Engineer: The target is a copper-binding protein from Pseudomonas aeruginosa, with this sequence: MKTRYLYATLLLALTFGAQAETMPGMAMEDMQTQQAAATATAEGTVKAIAPDRASITVAHGAVPTLRWPPMTMRFKITPEQSHGLTVGDRVTFDFRVDAGAASIVAIRRQ

The starting nanobody, numbered sequentially along its chain, is: QVQLVESGGGLVQAGGSLRLSCVVSGSFSLILTIGWYRQAPGKQRELVAAIILDSNINYVDSVKGRFTISKDNAKKTVYLQMNSLKPEDTADYFCNLVTLSGRISDVWGQGTQVTVSS

Analyst: Every structure and binding outcome here comes from a prediction, not a measurement.

Engineer: The first step is I52S, in the nanobody's CDR2. How does it compare with the start?

Analyst: It is predicted to be severely damaging. I52 rests against the target's W68 and M71, whereas the serine variant cannot be placed on the target with confidence. A small polar side chain probably covers this hydrophobic pair poorly. The start remains the reference, the best design so far.

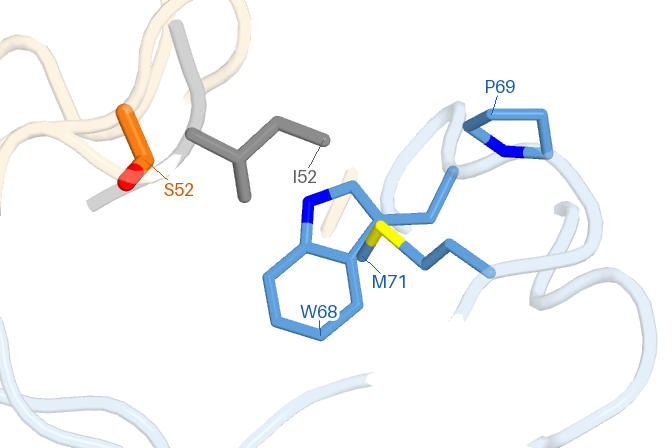
I52S overlaid on the earlier pose near the target's W68, P69 and M71, with the old side chain gray, the new one orange and target residues blue. These views use one predicted model apiece and draw its polar contacts as dashes; a bond that most other predictions lack is treated as absent in the text.

Engineer: What about I52E together with L100F in CDR3?

Analyst: That ranks far lower, again without a reliable pose. Glutamate would bring a charge to the target's W68 and M71, and phenylalanine would add bulk where the binder's L100 meets target A36, A37 and A38. The serine result casts suspicion on position 52, but either replacement could be responsible.

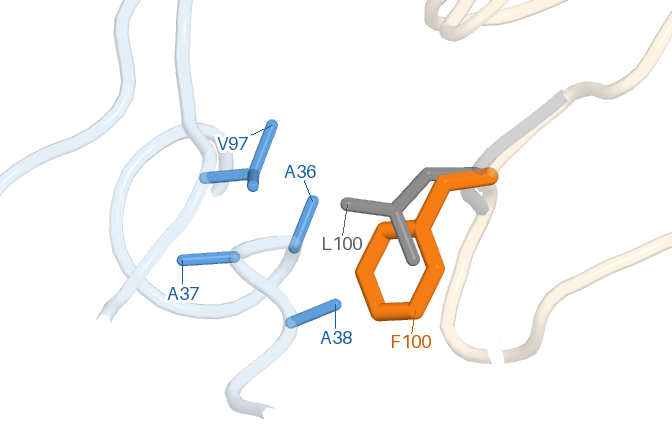
L100F overlaid on the earlier pose, beside target A36, A37, A38 and V97.

Engineer: And L100H with D106S, both in CDR3?

Analyst: They are predicted to be tolerated, with no real gain, so the reference stands. Histidine stays against the target's alanine stretch and adds hydrogen bonds to the backbone of A36 and A37. Serine trades the salt bridge with target R67 for a hydrogen bond. The pose moves, and the binder's L30 leaves target D98 and A99, so gains and losses may cancel.

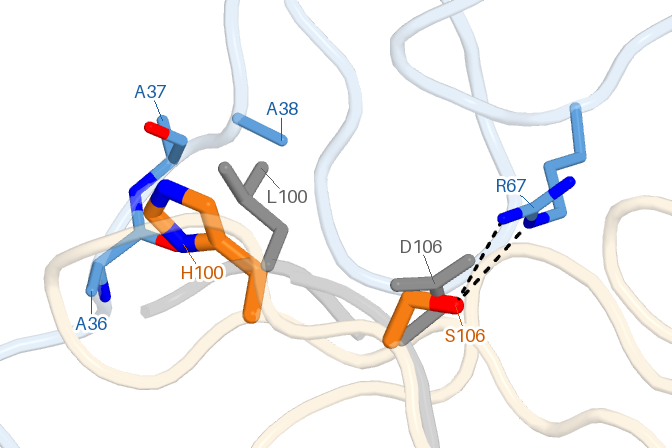
L100H and D106S with target A36, A37, A38 and R67, the old binder overlaid on the new pose.

Engineer: Next comes I52V, with G102Y in CDR3.

Analyst: This pair is predicted to be advantageous and becomes the reference. Valine keeps the hydrophobic contact with target W68 and M71, while tyrosine reaches target M23 from a position that had no steady partner. In the adjusted pose, the binder's T33 hydrogen bonds to the backbone of target L66, its V98 meets that same leucine, and its N58 meets target P69. This step cannot divide the credit between the replacements.

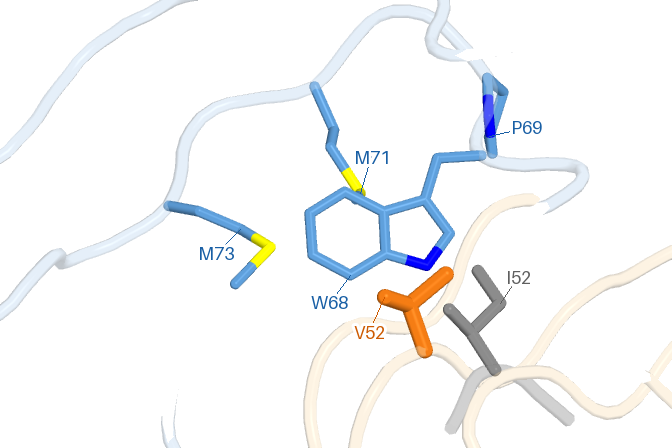
I52V beside target W68, P69, M71 and M73.

Engineer: From there, what do L53N in CDR2 and D106E do?

Analyst: They rank about level and are not kept. L53 lies against target W68, M73, V97 and G100. Of these, asparagine retains only V97, but it hydrogen bonds to the backbone of target A101. Glutamate preserves the salt bridge with target R67. The binder shifts, losing its new contacts with L66 while its N56 bonds to the backbone of target R74, which looks like an even trade.

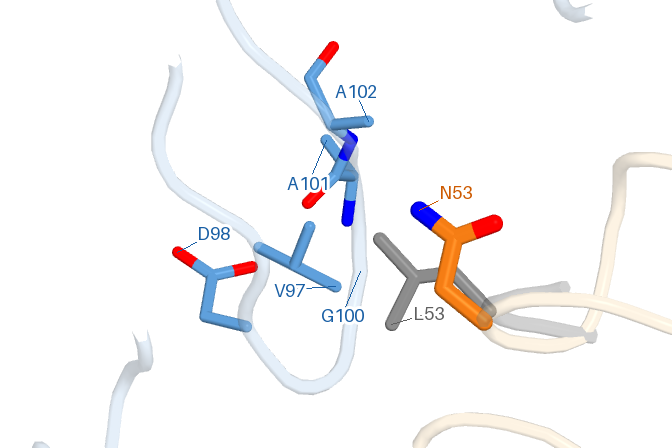
L53N near target V97, G100, A101 and A102, the old binder overlaid on the new pose.

Engineer: How about L32Y in CDR1 and V98P in CDR3?

Analyst: The combination is predicted to be very harmful, and no dependable pose emerges. In the reference, L32 touches target V97, and V98 touches target L66 and R67. Tyrosine may be too large, or proline may distort the base of CDR3, since it restricts the backbone and cannot donate a hydrogen bond.

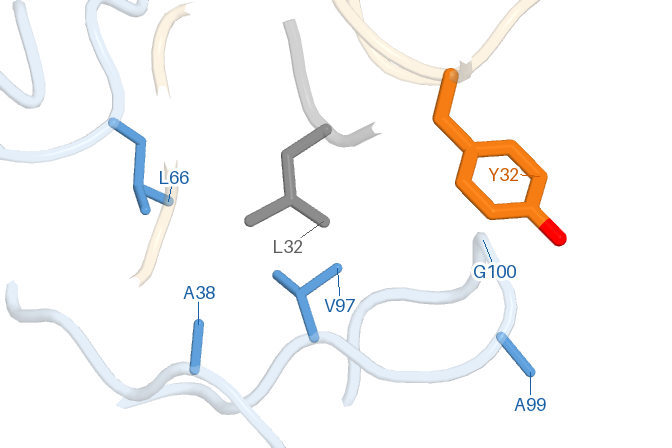
L32Y overlaid on the earlier pose, among target A38, L66, V97 and A99.

Engineer: What does T33S in CDR1 do on its own?

Analyst: It ranks lower. Threonine hydrogen bonds to target W68 and the backbone of L66, and nestles against R67 and W68. Serine merely grazes W68, and the binder's V98, I104 and framework W108 lose contacts as the pose moves. Serine still has a hydroxyl, so threonine's methyl group probably helps hold that hydroxyl in place.

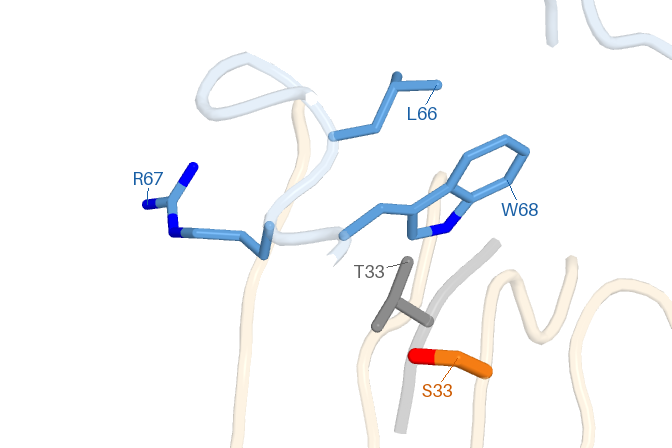
T33S beside target L66, R67 and W68.

Engineer: And T33V, combined with N56H in CDR2?

Analyst: That is predicted to be damaging. Valine has threonine's shape without its hydroxyl, so it forms no hydrogen bonds and only brushes target L66, R67 and W68. Histidine makes firmer contact with target M73 than asparagine did, yet CDR3 loses contacts with L66, A38 and R67. The missing hydroxyl is a plausible cause, though it is not isolated here.

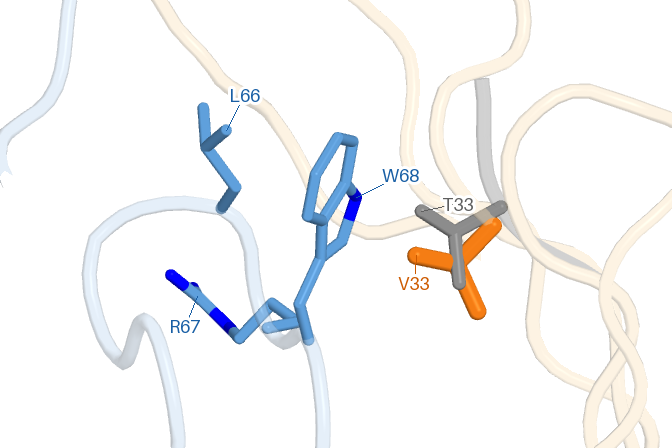
T33V with target L66, R67 and W68, the old binder overlaid on the new pose.

Engineer: The next step pairs L30D in CDR1 with V98F.

Analyst: It ranks below the reference. The binder's L30 leans on target D98 and A99, but aspartate finds no steady partner, possibly because the target's aspartate repels it. Phenylalanine still touches target L66 and R67, although the binder's D106 and W108 no longer lie snugly against R67. Crowding by the ring could also contribute.

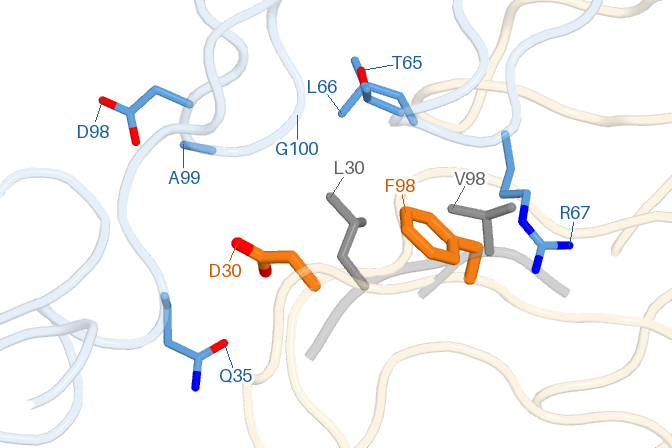
V98F and L30D, with target residues including L66, R67, D98 and A99.

Engineer: What if T33S comes with Y102G, which restores the original glycine?

Analyst: The pair is predicted to be harmful. Serine again gives up threonine's hydrogen bonds, and glycine loses target M23. CDR2 picks up contacts with target M73, A101 and A102, apparently without compensating. Since T33S ranks lower by itself, this says little about the tyrosine.

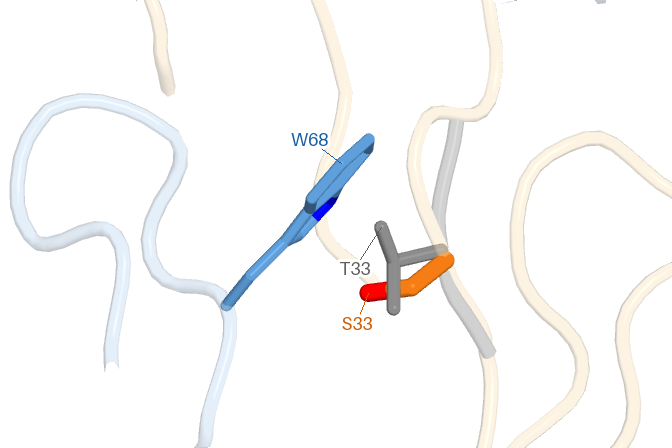
T33S beside target W68, the old binder overlaid on the new pose.

Engineer: How does N58H in CDR2 fare?

Analyst: It ranks higher and is carried forward as the reference. Histidine lies against target P69, as asparagine did, and a change of pose brings the binder's V52 onto target M73. Flat aromatic rings often sit well against proline, which may explain the gain from this single replacement.

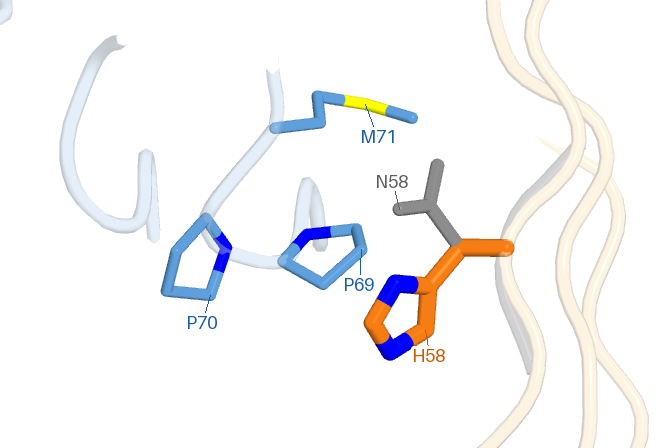
N58H with target P69, P70 and M71, the old binder overlaid on the new pose.

Engineer: On that design, what follows from N56G and I104R in CDR3?

Analyst: The result ranks much lower. N56 now rests on target M73, which glycine hardly reaches. I104 contacts target A38, whereas arginine has no stable partner. The binder's T33 and W108 also lose their packing on target R67. Removing side-chain contacts in both loops may unseat the binder, but their separate costs are unknown.

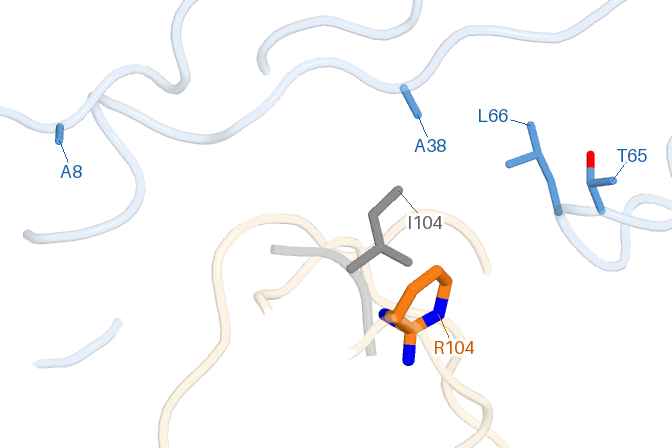
I104R near target A38, T65 and L66.

Engineer: And L53F with L100R?

Analyst: They are predicted to be damaging. Phenylalanine keeps leucine's partners and adds target A101 and A102. Arginine leaves target A36 and A37 for A38 and hydrogen bonds to the backbone of target V97. The pose changes, but these contacts do not explain the decline: touching more of the target need not mean a better fit.

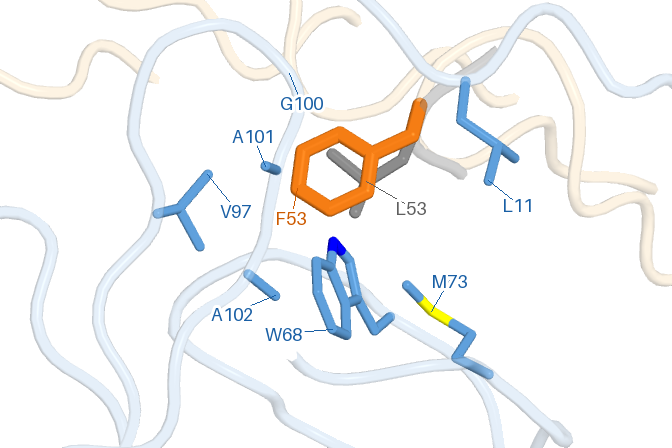
L53F among target W68, M73, V97, A101 and A102, the old binder overlaid on the new pose.

Engineer: What does T33S alone do now that H58 is present?

Analyst: It again ranks lower. Serine keeps no steady hold on target L66, R67 or W68, and the binder's L30 and V98 lose contacts too, while its I104 slides from target A38 to L66. The preference for threonine survives the change in CDR2.

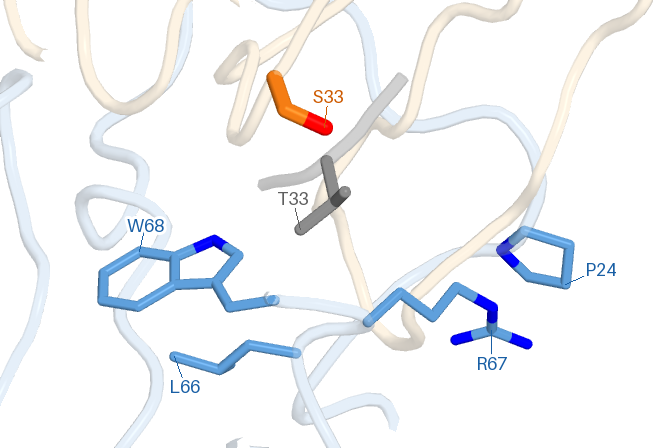
T33S with target P24, L66, R67 and W68.

Engineer: What about D54H in CDR2?

Analyst: It is predicted to be harmless but no improvement, so D54 stays. Aspartate has no regular partner, while histidine touches target G100 in a shifted pose. That added contact seems to be worth little.

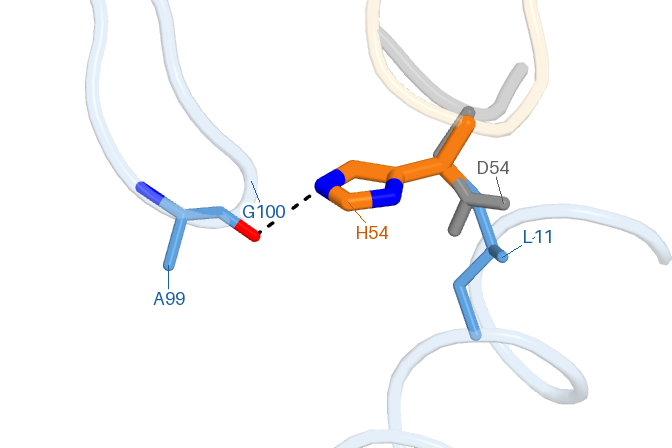
D54H near target A99 and G100, the old binder overlaid on the new pose.

Engineer: Next are S29K and I31Y, both in CDR1.

Analyst: Together they are predicted to be helpful, and they make the new reference. S29 only skimmed target A36, I31 had no steady partner, and neither new side chain has one. The pose shifts so that the binder's L32 gains target A38 while its L53 leaves target G100. An indirect effect on the loop's shape is possible, but direct contacts offer no explanation.

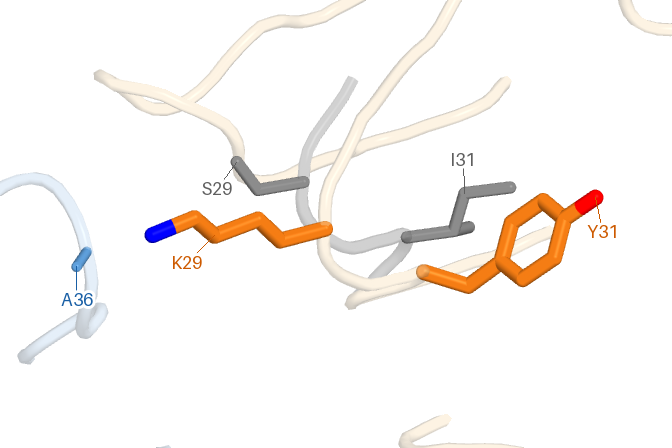
S29K and I31Y with target A36, the old binder overlaid on the new pose.

Engineer: How do I104L and D106P in CDR3 compare?

Analyst: They are predicted to be highly damaging. Leucine loses isoleucine's contact with target A38, and proline touches target R67 but cannot form the salt bridge. The binder's T33, V52 and L100 also lose some packing. The earlier variant with S106 held level without that bridge, so proline's rigidity, its lack of any polar bond to R67, or the altered shape at 104 may matter more than charge.

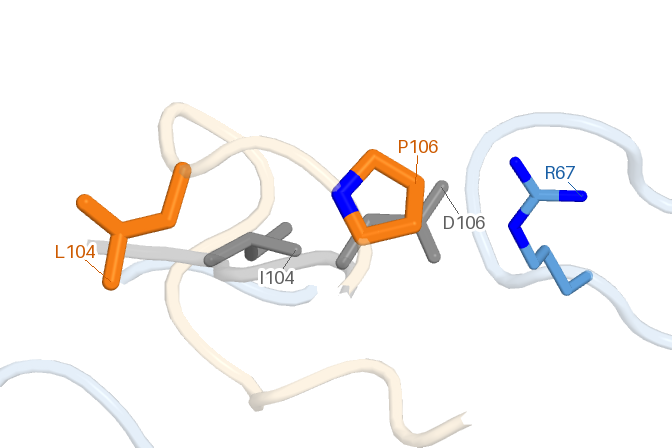
I104L and D106P with target R67, the old binder overlaid on the new pose.

Engineer: What happens with K29S and Y102G, both returns to starting residues?

Analyst: The design ranks about the same, and the reference is unchanged. Neither residue at 29 holds the target, and Y102 by now only brushes target A36. With glycine there, the binder's L100 gains target A38. K29 and Y102 thus appear dispensable as a pair, which hints that Y31 and V52 mattered more in their steps, without proving it.

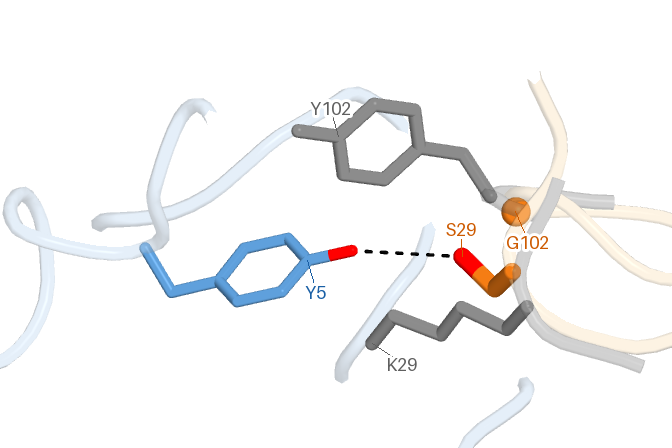
K29S and Y102G with target Y5, the old binder overlaid on the new pose.

Engineer: And T33S with Y102G on the current reference?

Analyst: That ranks far lower. Serine loses the hydrogen bonds to target L66 and W68 and scarcely reaches R67, while glycine makes no steady contact. The binder's H58 gains a hydrogen bond to the backbone of target P70, but its L32, V52 and V98 all lose contacts. As Y102G was tolerated in the previous pairing, T33S is the likelier cause.

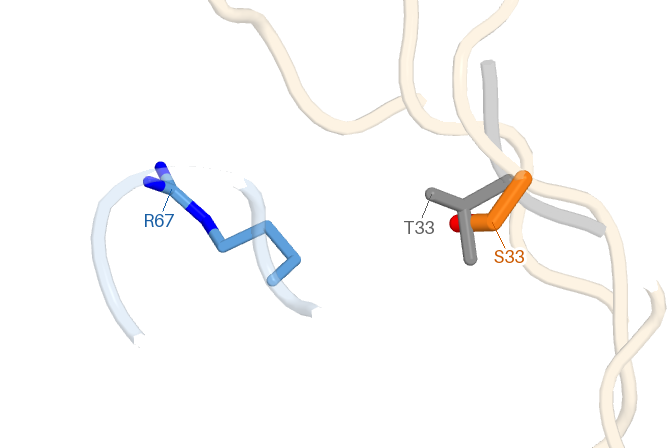
T33S beside target R67, the old binder overlaid on the new pose.

Engineer: Which design is best overall?

Analyst: The one carrying S29K, I31Y, I52V, N58H and G102Y. It ranks far above the start, and its interface is predicted with confidence. Its sequence is: QVQLVESGGGLVQAGGSLRLSCVVSGSFKLYLTIGWYRQAPGKQRELVAAIVLDSNIHYVDSVKGRFTISKDNAKKTVYLQMNSLKPEDTADYFCNLVTLSYRISDVWGQGTQVTVSS

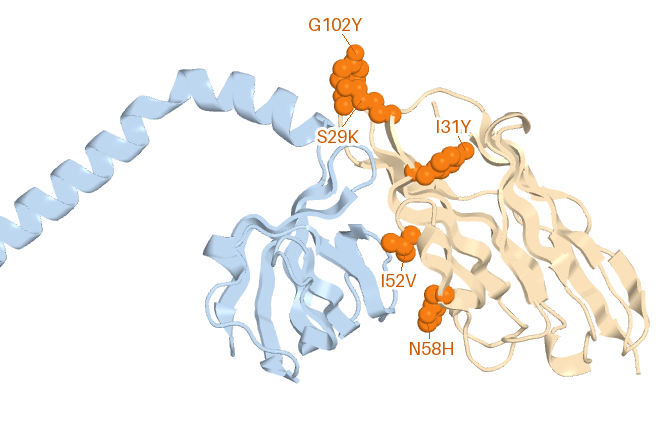
The whole final complex, with the target pale blue, the binder pale orange and side chains that differ from the start as orange spheres.

Engineer: So what does this target want from a binder?

Analyst: The predictions favor a largely hydrophobic interface with well-placed polar anchors. The clearest requirement is threonine at binder position 33, hydrogen bonding to target W68 and the backbone of L66. Position 52 favors a branched hydrophobic side chain, valine or isoleucine, against target W68 and M71, and histidine is preferred to asparagine at 58, against target P69. Position 106 suits a residue that can form a polar bond with target R67, such as aspartate, glutamate or serine.

Around these, the best design uses aliphatic side chains: L30 on target A99, L32 on A38 and V97, L53 on W68, M73 and V97, V98 on L66 and R67, L100 on A36 and A37, and I104 on A38. Positions 53 and 100 can also accept polar residues that reach the target's backbone, as asparagine and histidine do in their pairings.

The predictions most clearly disfavor serine at 33 or 52. Paired replacements also argue, less firmly, against valine at 33, glycine at 56, proline at 98 or 106, leucine at 104, charge at 30, 52, 100 or 104, and large aromatic side chains at 32, 53, 98 or 100.